Antibody Fv substitutions against a Schaalia universal stress protein

Target, universal stress protein from Schaalia: MSVVVSYYGNIESDAALSEAIAQASARNTSLLVVLDSNSSGSQQLNAEGDQPLSRDEVEDRLWDALRGVALDVDVRRPTAGASMAETVLRVAERSSAQLIVLGLRPGGFAGTHIGPTAAQILLDAPCPVVTTTTHLRRDK

Starting Fv, with heavy (HC) and light (LC) chains each numbered sequentially: VH: EVQLQQSGAELVKPGASVKLSCTASGFTFTRYSMHWVKQRPEKGLEWIGRILPFNGITKYDPKFQDKATITADTSSNTAYLQLSSLTSEDTAVYYCAGEGLLGDNYWGQGTTLTVSS VL: DIQMTQSPASLSASVGETVTITCRASGNLVDGVAWYQQKQGKSPQLLVYNTDEETDGVPSRFSGSGSGTQYSLKINSLQPEDFGSYYCQHDEDGQWTFGGGTKLEIK

Folding the sequences together gives this model.
Amino acid sequence: MSVVVSYYGNIESDAALSEAIAQASARNTSLLVVLDSNSSGSQQLNAEGDQPLSRDEVEDRLWDALRGVALDVDVRRPTAGASMAETVLRVAERSSAQLIVLGLRPGGFAGTHIGPTAAQILLDAPCPVVTTTTHLRRDK
Amino acid sequence: EVQLQQSGAELVKPGASVKLSCTASGFTFTRYSMHWVKQRPEKGLEWIGRILPFNGITKYDPKFQDKATITADTSSNTAYLQLSSLTSEDTAVYYCAGEGLLGDNYWGQGTTLTVSS
Amino acid sequence: DIQMTQSPASLSASVGETVTITCRASGNLVDGVAWYQQKQGKSPQLLVYNTDEETDGVPSRFSGSGSGTQYSLKINSLQPEDFGSYYCQHDEDGQWTFGGGTKLEIK
Repeated sequence: MSVVVSYYGNIESDAALSEAIAQASARNTSLLVVLDSNSSGSQQLNAEGDQPLSRDEVEDRLWDALRGVALDVDVRRPTAGASMAETVLRVAERSSAQLIVLGLRPGGFAGTHIGPTAAQILLDAPCPVVTTTTHLRRDK
Repeated sequence: EVQLQQSGAELVKPGASVKLSCTASGFTFTRYSMHWVKQRPEKGLEWIGRILPFNGITKYDPKFQDKATITADTSSNTAYLQLSSLTSEDTAVYYCAGEGLLGDNYWGQGTTLTVSS
Repeated sequence: DIQMTQSPASLSASVGETVTITCRASGNLVDGVAWYQQKQGKSPQLLVYNTDEETDGVPSRFSGSGSGTQYSLKINSLQPEDFGSYYCQHDEDGQWTFGGGTKLEIK
């Protein structure tokens, strides 16, 4: 039994990872992280907004978030030719996941963005899906 | 130049306990899982269990749950395998293996344990 | 728990031949297998992960394939250094399961 989370090293997936850690702890279950370490193909940019996160930066952010976490943790990457959505769904099915956690980008003024990866997971998940956004909006 | 250096061969009597060590260098120990694998002469590989050094969480094959105890010391980058109540069935080569969370994989040279009266 | 049945247990072949080693899982593996080579007196070495991804430095004559419950390692045009033992392995959430092994011997 597990909680599964998709992770890219961006702000929305940092929030998803934090929620997944909390959920796995509350359920007393393992945490499975599906990691996209190939940030050159990512829509995510560094803090300056001008470069994709490097593979090392994504890994460093993951380990920062895992510091002090008392869970059984495993990390998976997509195989060559597999999408993140396919990999998340496959891992969730095999591990009998209790929950999948996804981070969604805010859609600017138009609301939350649901990209093709998130849409596929939401439609095909073998278990409940929790979505997170950046919870603390600056307008408050 | 990643290395996993295992402790030397052991000759022990039945009923005793032994603690084998595996010291890592050339990678960040706390970012790897450390696995232990048993291989008896002319036999295949048997997974014993693993530890996450960063938090000490272990997982074991049920066959070894009452035989083996895996620990890690992050200050010395060393994983340990303790085997209790030794019998002749515990005579084997024991390997440690480190696996990065992103898929890289390293093996120690093995430690020969002989349980003999 | 998933069991891994590897066949054949032993195999004799000549340099230059092509061989295939198979691994059958007791249930569908959605996350694939790894393959290890162990030469006499040495520790195991990872050859293939995620079913068909060769590690750096592995010769192109090694290829993995499979899905579901059936997985294979193919070695084209055997070389003298390829003789030894081969193991399939499944990794489920950090728990490893090995096949029984295949001893590949020179004919």

All structures and outcomes reflect how a prediction model saw the interface, and none was measured in a laboratory.

The first mutant combined HC R31H in CDR-H1 with HC L101F in CDR-H3, and its predicted affinity was higher than that of the starting design. HC H31 still rested on target W63 but lacked the arginine's salt bridge to target D60. HC F101 kept the leucine's contacts with target W63 and V75, extended to E59, L62 and L66, and formed a backbone hydrogen bond to R77. Fuller coverage of this largely nonpolar patch may have outweighed the lost salt bridge, although the substitutions were not separated. Both were carried forward.

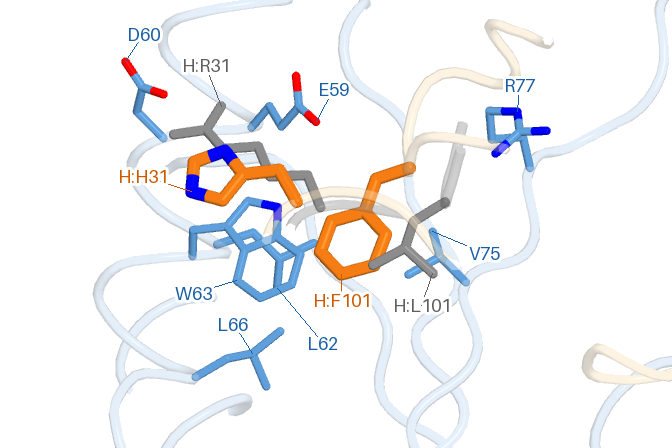
HC L101F and HC R31H near target D60, L62, W63 and V75, with old side chains gray, new ones orange and target residues blue. These views use one predicted model apiece and draw its polar contacts as dashes; the text counts only contacts that most of the models share.

Pairing HC H31N with HC I57L in CDR-H2 gave weaker predicted binding than the best design so far. HC N31 added hydrogen bonding to target W63, while HC L57 stayed against target loop residues L71 and D72 but lost A70. LC E92 also stopped packing against target R94. The new polar contacts apparently did not compensate, and the pair was dropped.

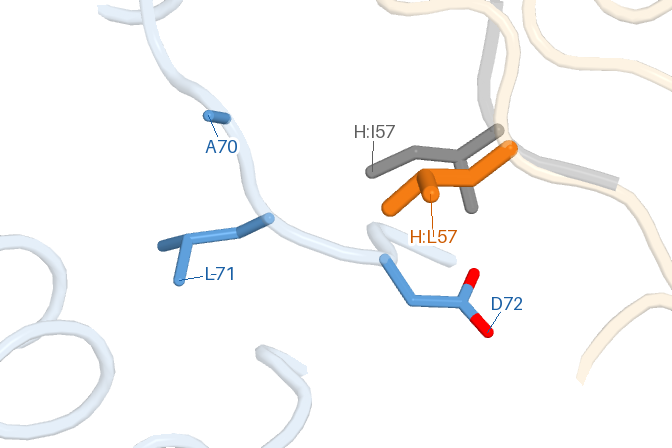
HC I57L beside target A70, L71 and D72.

HC R50S, in CDR-H2, was predicted to destabilize the complex severely. The arginine had formed a salt bridge with target D72, and the mutant could not be placed on the target with confidence. Serine is short and uncharged, so this acidic site probably needed a long, basic partner.

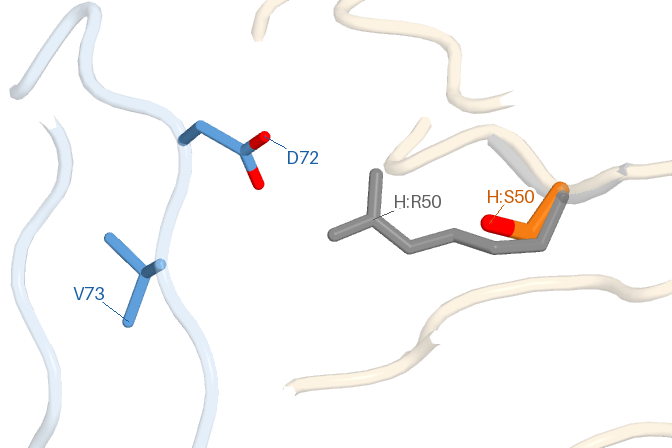
HC R50S, overlaid on the earlier design's pose, near target D72 and V73.

For HC F54W in CDR-H2 together with the reversion HC F101L, the predicted effect was negative. HC W54 touched target W63 just as phenylalanine had, finding no new partner for its larger ring. HC L101 retained target E59, L62 and W63 but lost L66 and V75. This was consistent with leucine underfilling the patch, though either substitution could have contributed.

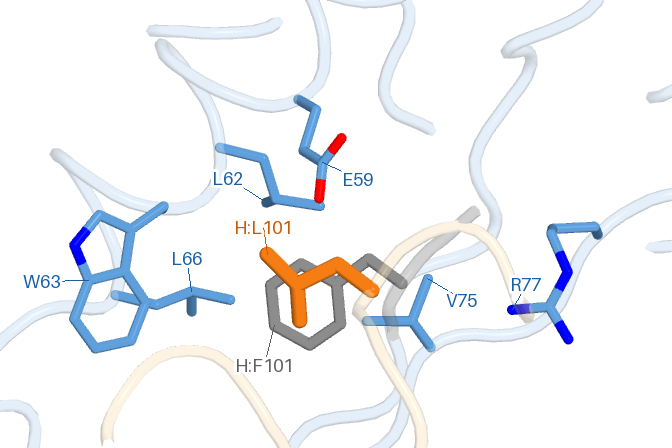
HC F101L among target E59, L62, W63, L66 and V75.

With HC F101Y alone, predicted affinity was much lower. The tyrosine contacted only target W63 and V75, giving up E59, L62, L66 and the backbone hydrogen bond to R77. Its hydroxyl probably fitted poorly in these nonpolar surroundings and displaced the ring.

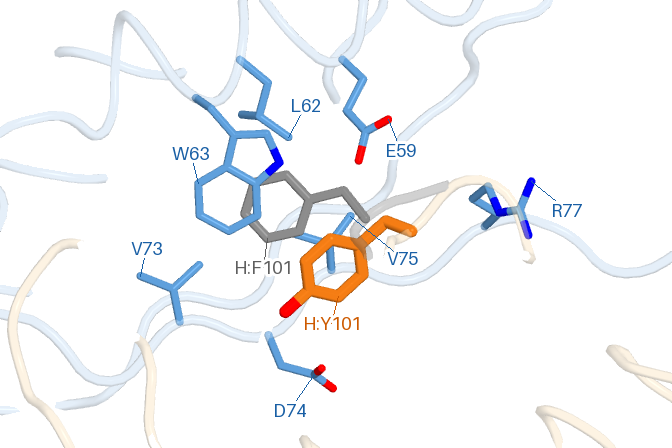
HC F101Y near target L62, W63, V75 and R77.

A mutant carrying HC L52I in CDR-H2 and HC L102N in CDR-H3 showed far weaker predicted binding. HC L52 had lain against target V73, and HC L102 against the target helix at R55 and E59. No reliable binding arrangement emerged afterward. Altered branching at the first position or lost hydrophobic surface at the second could have been responsible.

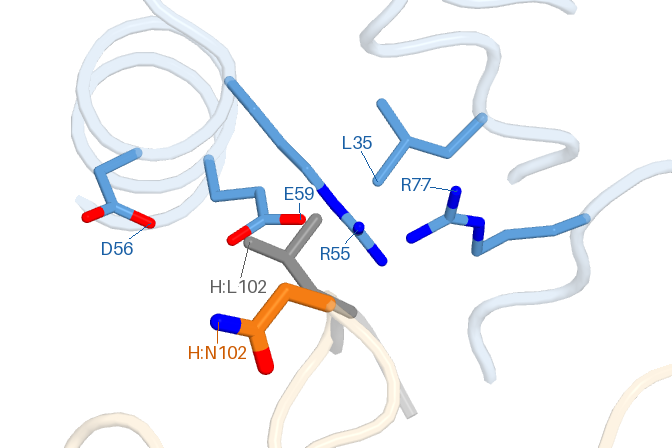
HC L102N near target L35, R55, E59 and R77.

HC L102E with LC D31E in CDR-L1 had a strongly negative predicted effect. HC E102 formed salt bridges with target R55 and R77, and LC E31 preserved the aspartate's salt bridge to target R76. However, HC F101 lost target L66 and its backbone hydrogen bond to R77, and LC N50 lost target T79. The added charge pairing thus came with a disturbed fit nearby, which could not be assigned to either substitution.

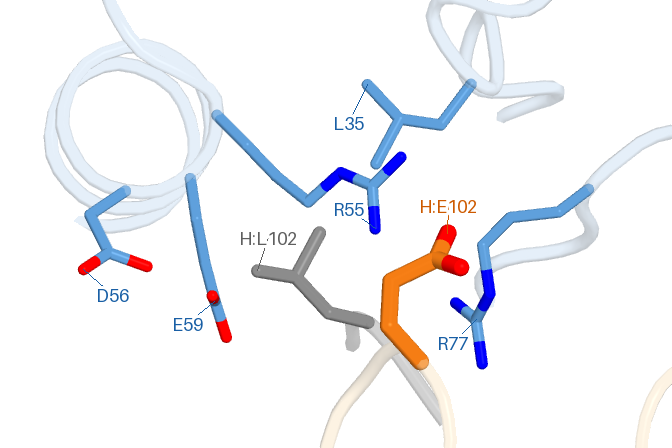
HC L102E near target R55, E59 and R77.

Predicted affinity was lower when HC F54M was combined with LC D31L. The flexible methionine reached target L66 and V73 in addition to W63. LC L31 remained against target R76 but could not form the salt bridge. Losing that charge pair, or the aromatic ring beside target W63, may have cost more than the wider packing returned.

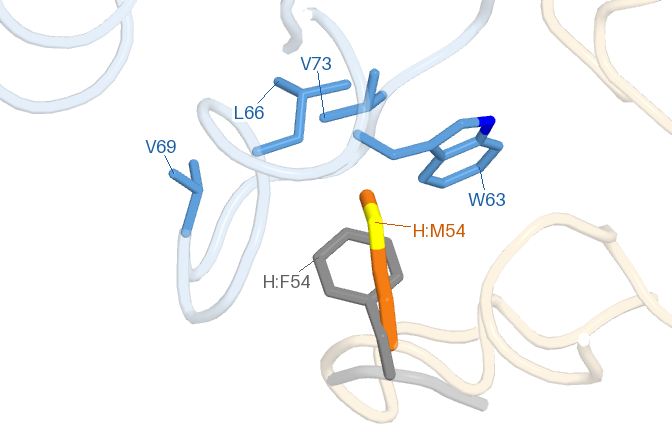
HC F54M among target W63, L66, V69 and V73.

The single substitution HC L52G made predicted binding much weaker. Glycine removed the side chain that had covered target strand residue V73, and the position of the Fv became uncertain. A vacated space and a more flexible CDR-H2 were both plausible causes.

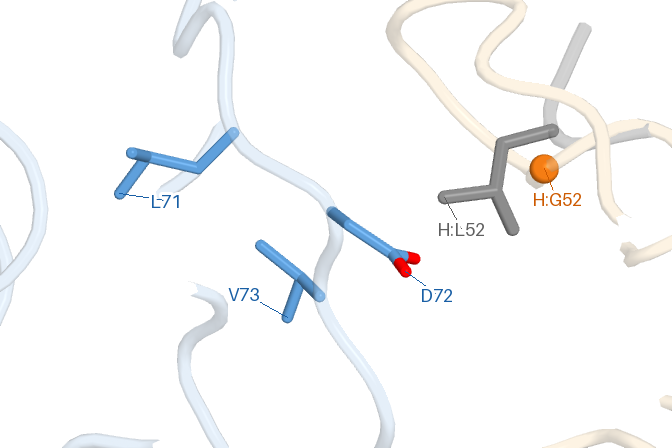
HC L52G beside target L71, D72 and V73.

Two CDR-H2 substitutions, HC F54L and HC K59R, were together predicted to destabilize the complex. HC L54 kept target W63 and added L66, while HC R59 reproduced the lysine's salt bridge to target D72. These contacts did not explain the decline. Every replacement of HC F54 had fared worse, but always alongside another substitution.

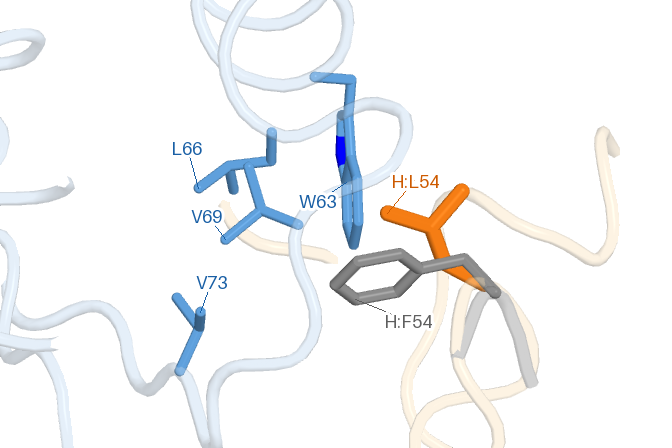
HC F54L near target W63, L66 and V73.

HC E99K reversed a charge in CDR-H3, and its predicted effect was positive. Neither side chain made steady contact with the target. Elsewhere, a backbone hydrogen bond to target R77 passed from HC F101 to HC L102, and LC E92 gained a salt bridge to target R76 while losing its packing against R94. The benefit was presumably indirect, through loop shape or overall charge. This mutant became the best design so far.

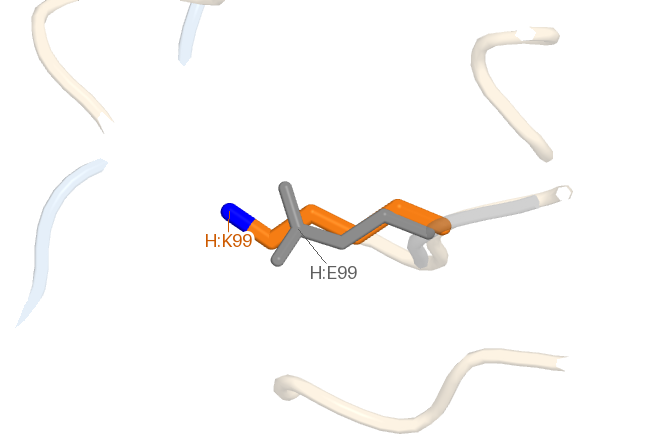
HC E99K, with no target residue close enough to be drawn.

Adding HC L102Y and LC T55S in CDR-L2 gave stronger predicted binding. Compared with leucine, HC Y102 left target E59 and lost a backbone hydrogen bond to R55, but packed against L35, R55 and R77 and kept the backbone bond to R77. A flat ring is well suited to lying against arginine side chains. HC R50 and HC K59 also gained salt bridges to target D74, as did LC E53 to target R55. LC residue 55 had no stable target contact in either form, making the tyrosine the likelier contributor, though it was not tested alone. Both substitutions were retained.

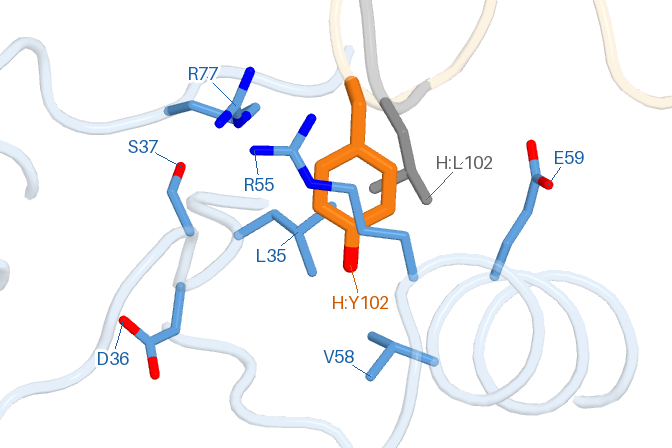
HC L102Y among target L35, R55, E59 and R77.

HC Y102F left predicted affinity essentially unchanged. Phenylalanine made the same contacts with target L35, R55 and R77, suggesting that the ring mattered more than the hydroxyl. The HC R50 and HC K59 salt bridges to target D74 disappeared without evident cost, so they were probably not decisive. The tyrosine was kept.

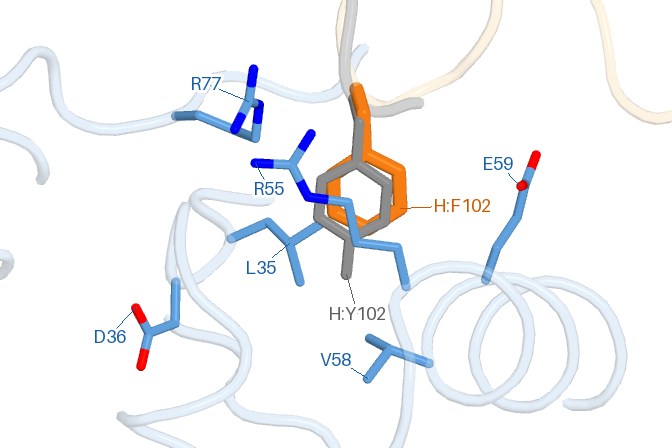
HC Y102F among target L35, R55, E59 and R77.

In CDR-L1, LC V30K with LC D31E was predicted to destabilize the complex greatly. LC V30 had packed against a target helix at T87, R90 and V91. The lysine gave up that packing, lying against target R94 with a backbone hydrogen bond to R90 and its positive charge close to R76. LC E31 maintained the salt bridge to target R76, but LC N50 lost its hydrogen bond to the target P78 backbone.

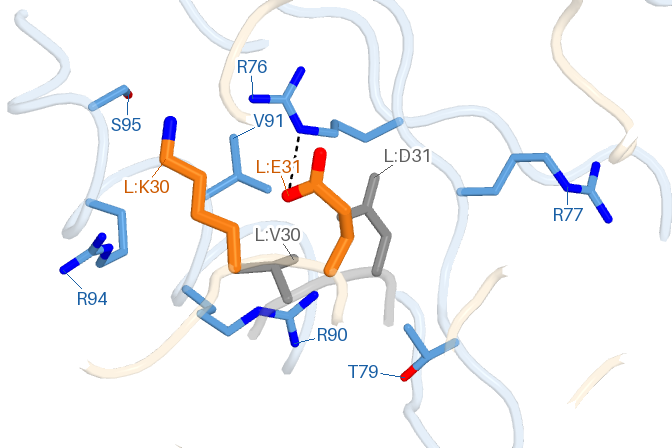
LC V30K and LC D31E near target R76, R90, V91 and R94.

On its own, LC V30K also gave lower predicted affinity, though less markedly. The lysine contacted target R76, V91, R94 and S95 but no longer T87, and LC E92 lost its salt bridge to target R76. A compact nonpolar residue seemed to suit this arginine-rich surface better than a long cation. The larger decline of the preceding mutant implied that LC D31E carried its own cost, at least beside LC K30.

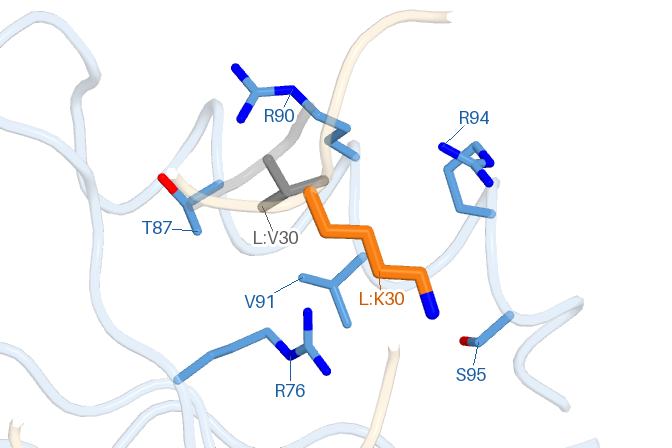
LC V30K near target R76, T87, R90, V91 and R94.

The predicted effect of LC D91E, in CDR-L3, was negative. The aspartate had only grazed target R76, whereas the longer glutamate brought its charge near target D74, probably causing repulsion. HC Y102 lost its backbone hydrogen bond to target R77, and the heavy-chain salt bridges to target D74 were again absent.

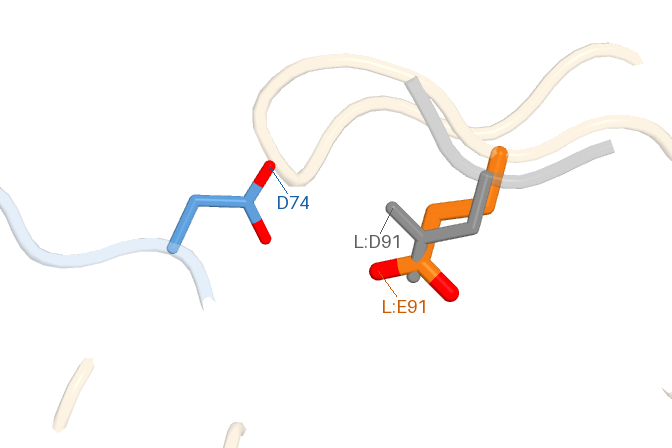
LC D91E beside target D74.

Predicted binding was much weaker with HC G100H in CDR-H3. Glycine had made no lasting target contact, and histidine merely brushed target E59. The neighboring HC F101 lost target L62, and acidic LC D91 and LC D93 lay close to target D74, which lost its heavy-chain salt bridges. Glycine may have permitted the loop shape that seated the adjacent aromatic rings.

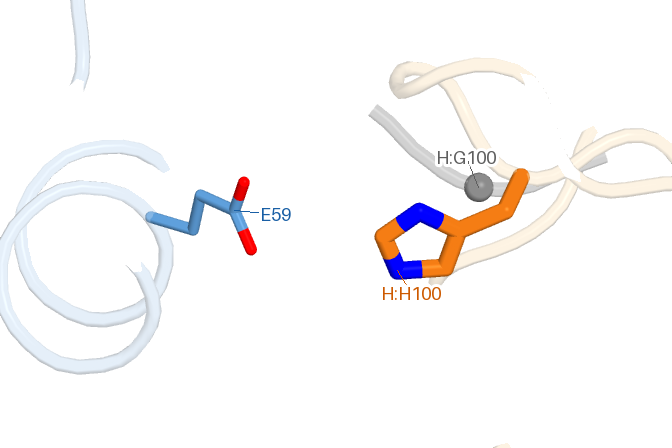
HC G100H near target E59.

The best design overall carried HC R31H, HC E99K, HC L101F, HC L102Y and LC T55S. Its interface was modelled with confidence, and its predicted affinity was far higher than that of the starting design.

Final sequence: VH: EVQLQQSGAELVKPGASVKLSCTASGFTFTHYSMHWVKQRPEKGLEWIGRILPFNGITKYDPKFQDKATITADTSSNTAYLQLSSLTSEDTAVYYCAGKGFYGDNYWGQGTTLTVSS VL: DIQMTQSPASLSASVGETVTITCRASGNLVDGVAWYQQKQGKSPQLLVYNTDEESDGVPSRFSGSGSGTQYSLKINSLQPEDFGSYYCQHDEDGQWTFGGGTKLEIK

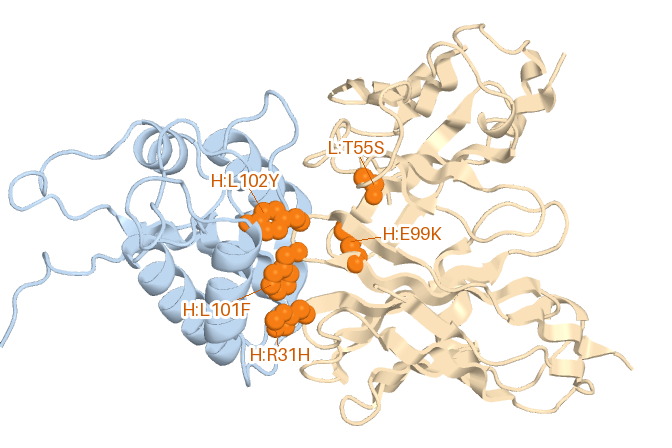
The whole final complex, with the target pale blue, the binder pale orange and side chains that differ from the start as orange spheres.

The predictions favored two aromatic residues in CDR-H3: phenylalanine at HC 101 over target E59, L62 and V75, and tyrosine or phenylalanine at HC 102 against target L35, R55 and R77. Glycine was preferred just before them, and lysine over glutamate at HC 99. In CDR-H2, they favored arginine at HC 50 for target D72, leucine at HC 52 for target V73 and, less certainly, phenylalanine at HC 54 beside target W63. The light chain did best with a small nonpolar residue at LC 30 against the target helix and aspartate at LC 31 paired with target R76. They disfavored removing the HC R50 or HC L52 side chains, a hydroxyl at HC 101, bulk at HC 100, positive charge at LC 30 and a longer acid at LC 91 facing target D74. Extra salt bridges or hydrogen bonds did not reliably strengthen predicted binding when nearby packing was lost.